# Substitutions in a minibinder against FAM136A

The target was protein FAM136A from Mamiellaceae; the sequence used may represent a single domain.

Target sequence: MSGVQLKAVQDLQAQLTKVMEELDHKVFRPQQKAAFQCSIKCTDLRGPQEEMHACLAKCGEPIQRHEAAVMGELQEFQHRVQRCVQQCQDKQATTQDQGKFDKCVSECAVFYQKELASLKPQLMKKR

The site was largely helical, with hydrophobic side chains set among many glutamines. A 65-residue minibinder lay against it through its first and third helices.

Starting binder: NIYLVFFFFQLFLKALAFKDNGKFTKETAKAFKEALLKLADESEDEEEPDQVKEALQAFEILLDR

All structures and outcomes here were computed, with no measured affinities behind them. Each mutant was made from the incumbent, the best design at that point, and compared with it. Residues belong to the binder unless marked as the target's.

## The first helix and the C-terminal end

F6W/F12V/D64Q ranked worse than the starting design. F6 had rested against target L16 and M20, F12 against target Q82, and D64 against target Q89. The mutant could not be placed reliably. Tryptophan may have been too bulky, but its effect could not be separated from the other substitutions.

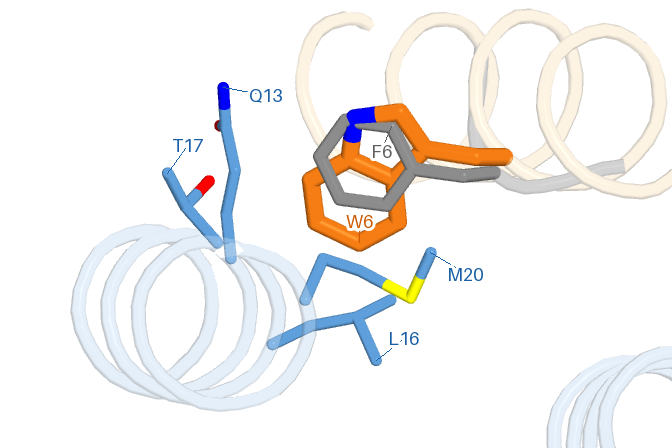
F6W beside target Q13, L16, T17 and M20, with the old side chain gray, the new one orange and target residues blue. The close-ups each come from a single predicted structure, whose polar contacts are dashed; a bond that most other predictions lack is treated as absent in the text.

L13P/A17I/F18L gave a predicted loss. L13 had contacted target V9, L12 and Q13, A17 had shared a backbone hydrogen bond with target L6, and F18 had met target Q5. No dependable complex emerged. Proline lacks the amide hydrogen that a helix needs and may have distorted this stretch.

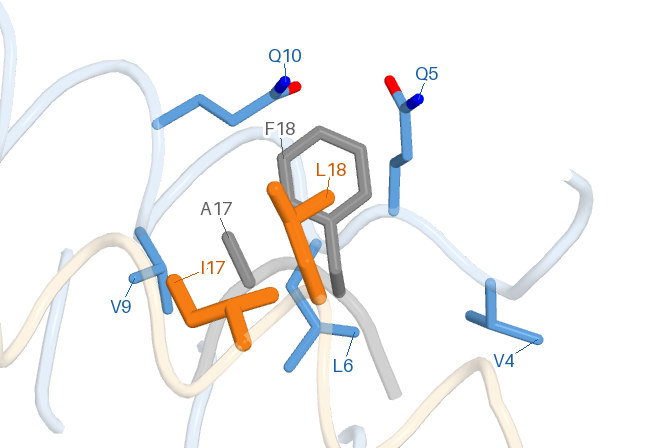
F18L and A17I, overlaid on the earlier pose, near target V4, Q5, L6, V9 and Q10.

D20Q ranked far better and became the incumbent. Aspartate had lain against target G3, whereas glutamine reached target L6 and V105 and hydrogen-bonded to the backbone of target D102. A longer, neutral side chain plausibly suited this partly hydrophobic, partly acidic spot. Elsewhere, L63 gained a backbone hydrogen bond to target Q89, while Q10 lost its bond to target Q13, and L13 and A17 loosened from target V9.

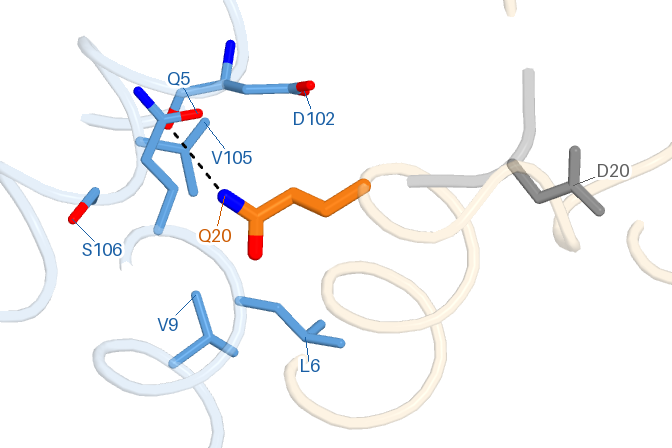
D20Q, with the old binder overlaid on the new pose, near target L6, D102, V105 and S106.

L62A produced a large predicted loss. Leucine had only grazed target V85, yet the alanine mutant had no reliable placement. The contacts did not explain this; leucine may have supported the binder's own fold.

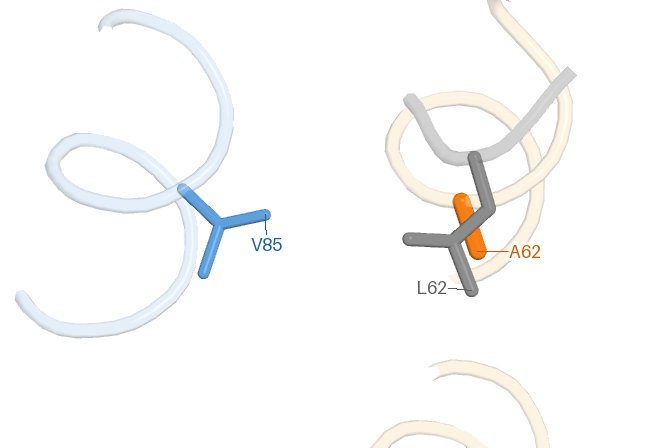
L62A beside target V85.

F12Y/K14I/S43T was superior by the score and was carried forward. Y12 kept the contact with target Q82 but gave up target V85. Position 14 still only brushed target Q13, and loop position 43 had no persistent partner. Q10 regained its hydrogen bond to target Q13, I2 reached target M20 and F8 met target Q78, although Y3 lost its bond to target D24 and I61 lost some packing. Tyrosine may have suited the polar surroundings, but no substitution was tested alone.

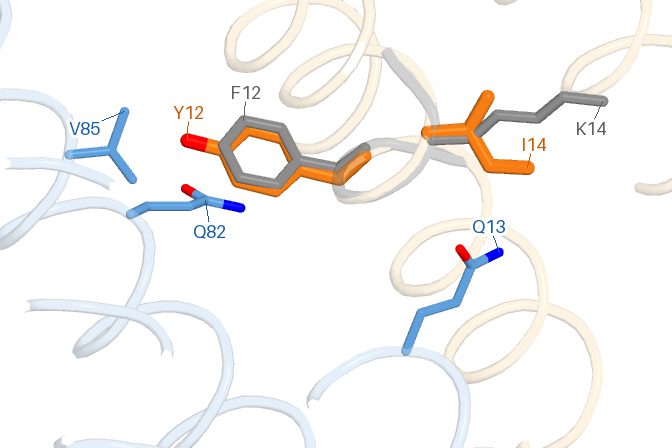
F12Y and K14I with target Q13, Q82 and V85.

## Both ends of the first helix, and the third helix

I2T/V5Y/E54A ranked far worse. I2 had occupied a patch formed by target M20, F28, V70 and M71, V5 had contacted target M71 and Q75, and E54 had hydrogen-bonded to target H79. The new arrangement was uncertain. Reduced hydrophobic burial, crowding by tyrosine and removal of the carboxylate were all possible causes.

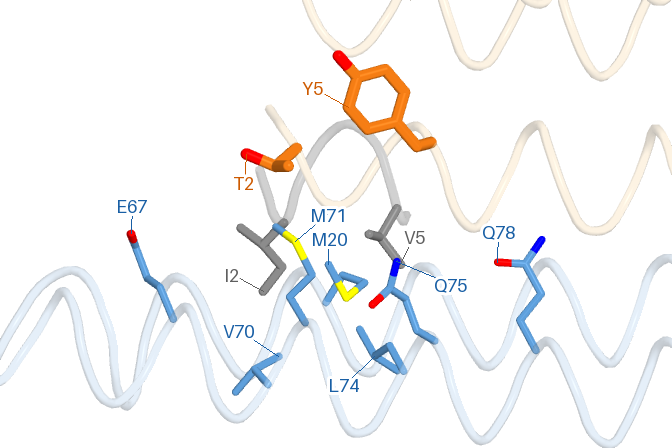
I2T and V5Y near target M20, V70, M71, L74 and Q75.

With F8I/Q20M/L62A, predicted binding was much weaker. Methionine kept contact with target V105 but lacked glutamine's hydrogen bonds to target S106 and the backbones of target Q5 and D102. I8 scarcely reached target Q78, and positions 61 and 62 lost backbone bonds to target Q89. Since L62A had been costly alone, methionine's share remained unclear.

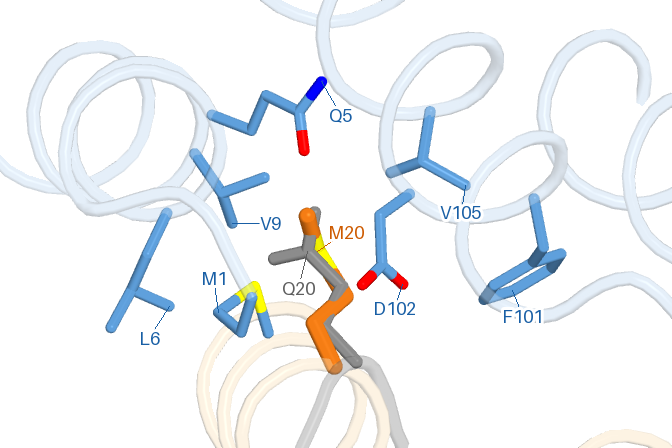
Q20M among target Q5, V9, D102 and V105.

I2G/F9S/I14M was far inferior by the score. Glycine removed the side chain from the patch around target F28, and serine replaced a ring seated against target L16, F77, Q78 and V81. No trustworthy pose resulted. Stripping these hydrophobic contacts probably mattered more than altering peripheral I14.

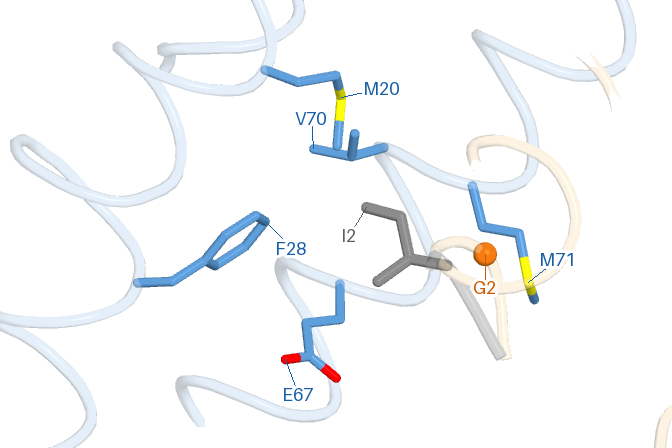
I2G, overlaid on the earlier pose, near target M20, F28, V70 and M71.

Q51E/I61V/L62Y was expected to hurt greatly. In the third helix, Q51 had only skimmed target M71 and Q75, while I61 had leaned on target Q86, and both I61 and L62 had made backbone bonds to target Q89. The mutant's position was unresolved. Changing side-chain sizes may have displaced the helix end that presented those backbone groups.

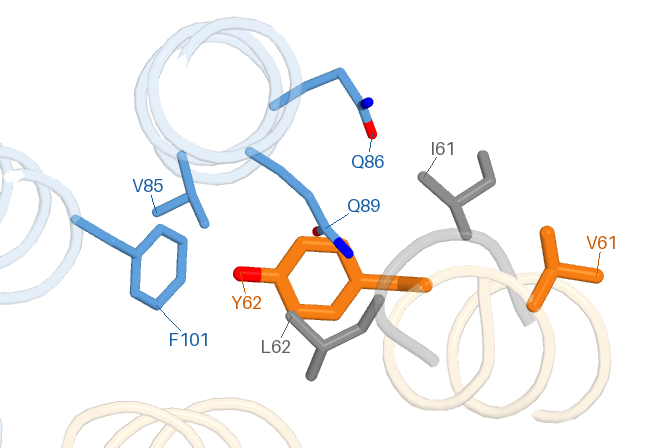
L62Y and I61V with target V85, Q86, Q89 and F101.

Y3F/F9L/R65N brought a large predicted loss. Y3 had lightly contacted target D24, F9 had sat in the hydrophobic patch around target F77, and R65 had lain against target Q89. With no reliable model of the mutant complex, the loss could not be assigned to the missing hydroxyl, ring or charge.

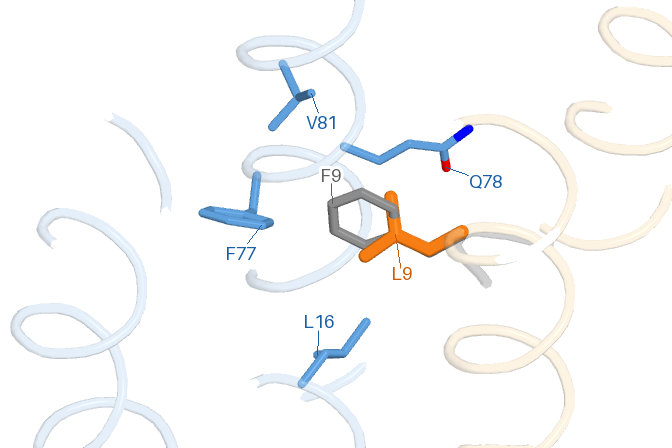
F9L facing target L16, F77, Q78 and V81.

## The loop after the first helix

G22D ranked worse. Glycine had no steady partner, whereas aspartate contacted target Q98. Y3 regained its bond to target D24 and Q20 settled against target D102, but F8 loosened from target Q78 and Q20 lost its bond to the backbone of target Q5. These mixed changes gave no clear explanation. The loop may have needed glycine's flexibility, or a negative charge may have been unwelcome near target D102.

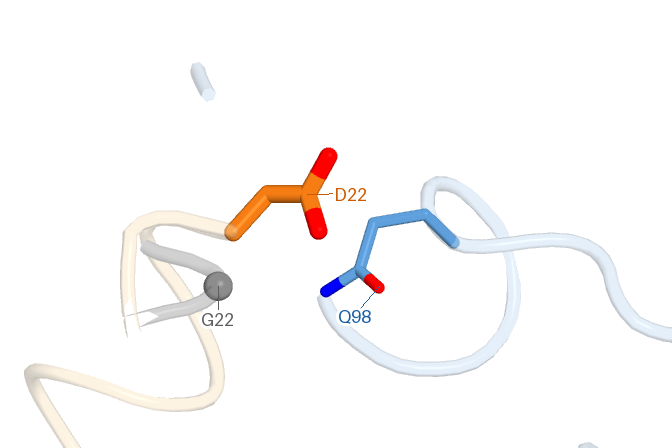
G22D beside target Q98.

## The binding face of the first helix and its flanks

For Q10F/L13F/Q51I, predicted binding was far weaker. Q10 had hydrogen-bonded to target Q13 and T17, L13 had fitted against target L12 and Q13, and Q51 had been marginal. No convincing pose was found. Phenylalanine cannot replace an amide's hydrogen bonds, and new rings a helical turn apart may have crowded the face.

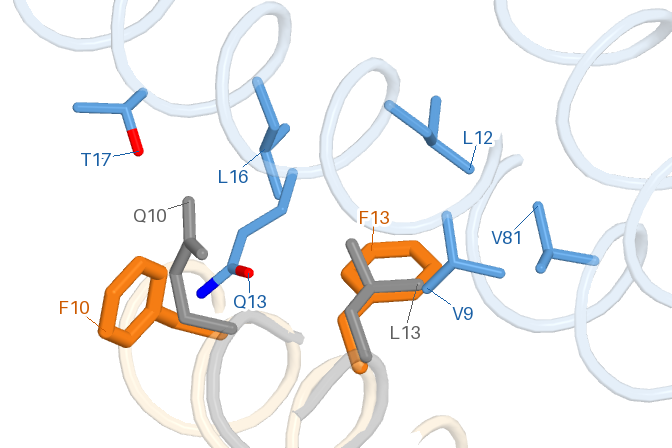
Q10F and L13F, overlaid on the earlier pose, near target V9, L12, Q13, L16 and T17.

I2E/Y3T/L62F ranked far worse. Its placement was uncertain, but keeping the old pose would have put a carboxylate among target M20, F28, V70 and M71, probably at a high cost in lost hydration. Replacing Y3 near target D24, or L62 near target Q89, could also have contributed.

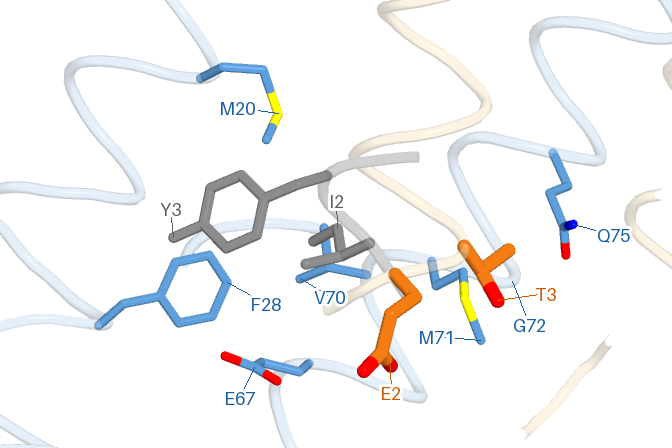
I2E and Y3T, overlaid on the earlier pose, near target M20, F28, E67, V70 and M71.

V5T/L16V/A17R gave a predicted gain and became the incumbent. Alanine had only brushed target L6 and V9; arginine lay along target V9 and Q10 and hydrogen-bonded to target Q13. T5 made lighter contact with target M71 and Q75 than its predecessor, as did V16 with target V85 and V105. Y3 regained its bond to target D24 and L13 its contact with target V9, while F8 loosened from target Q78. Arginine's long aliphatic stem and polar tip offered a plausible explanation, though its effect was not isolated.

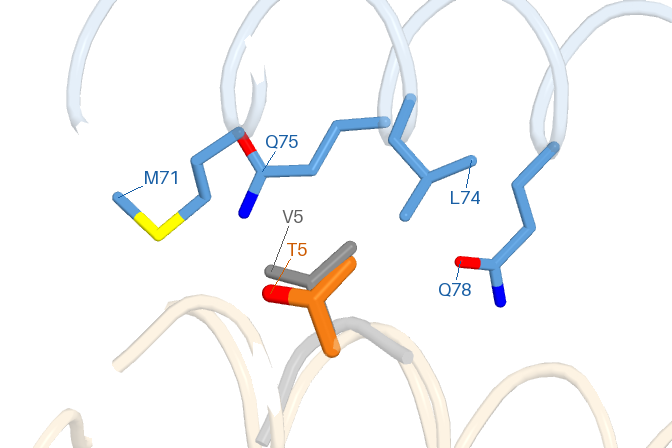
V5T beside target M71, L74, Q75 and Q78.

F6Y/I61R/L62A was far inferior by the score. Y6 kept the contacts with target L16, T17 and M20 and added a hydrogen bond to target T17. However, R61 lost the packing against target Q86, A62 lost the backbone bond to target Q89, and Q20 lost its bond to target S106. With L62A present again, the tyrosine could not be judged separately.

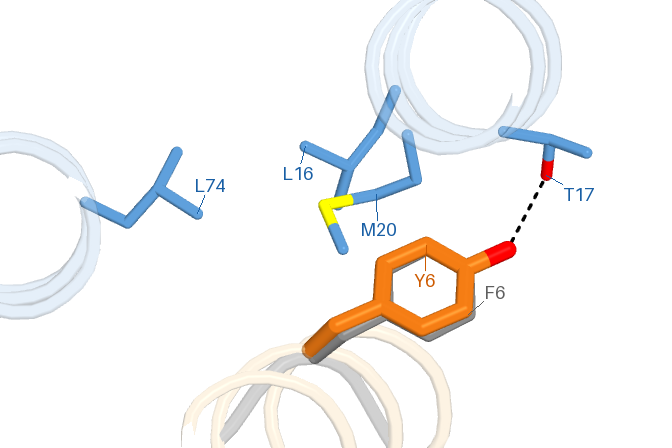
F6Y among target L16, T17, M20 and L74.

Y12E/N21Y/A58E was expected to hurt substantially. Y12 had rested on target Q82, A58 had grazed the same residue, and N21 had contacted target M1. The complex could not be modelled with confidence. Glutamates converging near target Q82 may have repelled each other, and the larger residue at 21 may have fitted poorly.

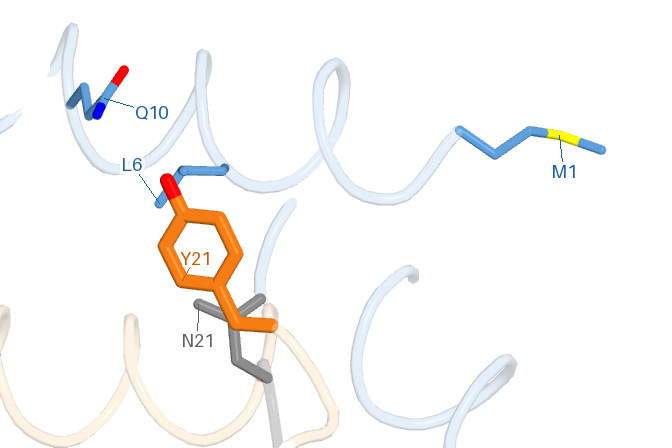
N21Y near target M1, L6 and Q10.

K19L caused a large predicted loss. Leucine kept the contact with target F101 and the backbone bond to target Q98, but lost lysine's contact with target Q89. The backbone bond from I61 to target Q89 also disappeared. Lysine's length and charged tip may have helped organize this junction between the target and the binder's first and third helices.

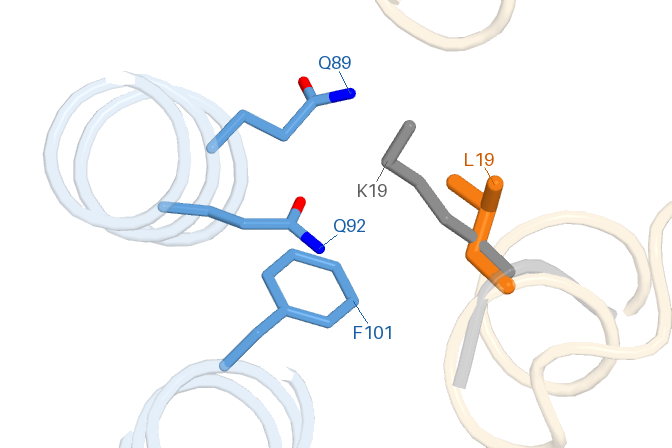
K19L with target Q89, Q92 and F101.

I2G/Q10N/Y12T ranked far worse. Each substitution shortened a contacting residue: I2 in the patch around target F28, Q10 at target Q13 and T17, and Y12 at target Q82. No reliable pose remained, which suggested that the smaller residues could not reach their partners.

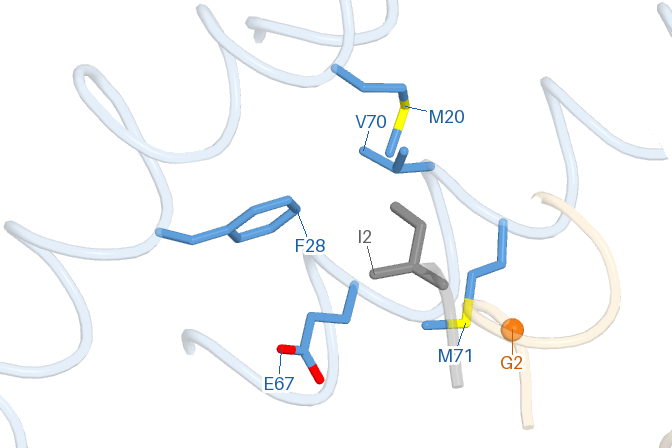
I2G near target M20, F28, E67, V70 and M71.

I2L/F9V/R65K left predicted binding about unchanged, so the incumbent stayed. Leucine retained isoleucine's partners and added target E67. V9 kept target L16 and Q78 but lost target F77 and V81, and K65 remained peripheral. F8 and Y12 gained contact with target Q78 and Q51 bonded to target Q75, while Y3 and Q20 lost their bonds to target D24 and S106, respectively. These changes may have offset one another.

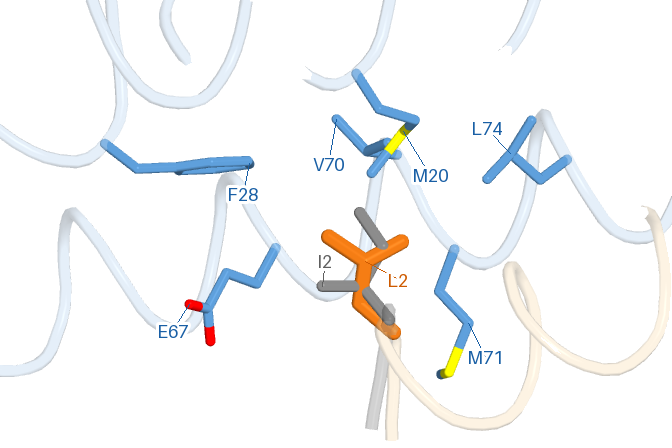
I2L among target M20, F28, E67, V70, M71 and L74.

## The whole interface

The best design carried V5T/F12Y/K14I/L16V/A17R/D20Q/S43T. It ranked far better than the start, and its interface was predicted with confidence.

Final binder: NIYLTFFFFQLYLIAVRFKQNGKFTKETAKAFKEALLKLADETEDEEEPDQVKEALQAFEILLDR

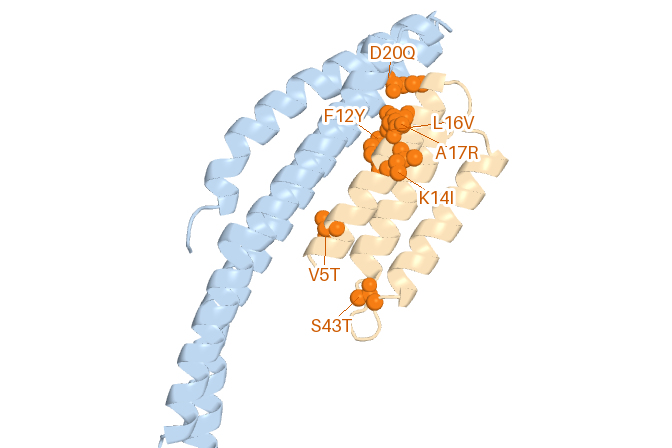
The final complex, with the target pale blue, the binder pale orange and side chains that differ from the start as orange spheres.

The predictions favored a first helix with a hydrophobic ridge: isoleucine or leucine at 2 against target M20, F28, V70 and M71, phenylalanine at 6 and 9 around target L16, and leucine at 13 against target V9 and L12. The ring at 9 was not indispensable, since valine was tolerated in one combination, although leucine appeared in a much poorer one.

Beside that ridge, they favored polar side chains with reach. The clearest case was glutamine over aspartate at 20, near target D102, V105 and S106. Q10 bonded to target Q13 and T17, R17 to target Q13, Y3 to target D24 and E54 to target H79, while Y12 covered target Q82. K19 and the backbones of I61 and L62 converged on target Q89.

Single substitutions argued against leucine at 19, aspartate at 22 and alanine at 62, even though G22 and L62 had shown little target contact beforehand. Combined substitutions argued, less directly, against glycine or polar residues at 2, proline within the first helix, replacement of Q10, and paired acidic residues near target Q82.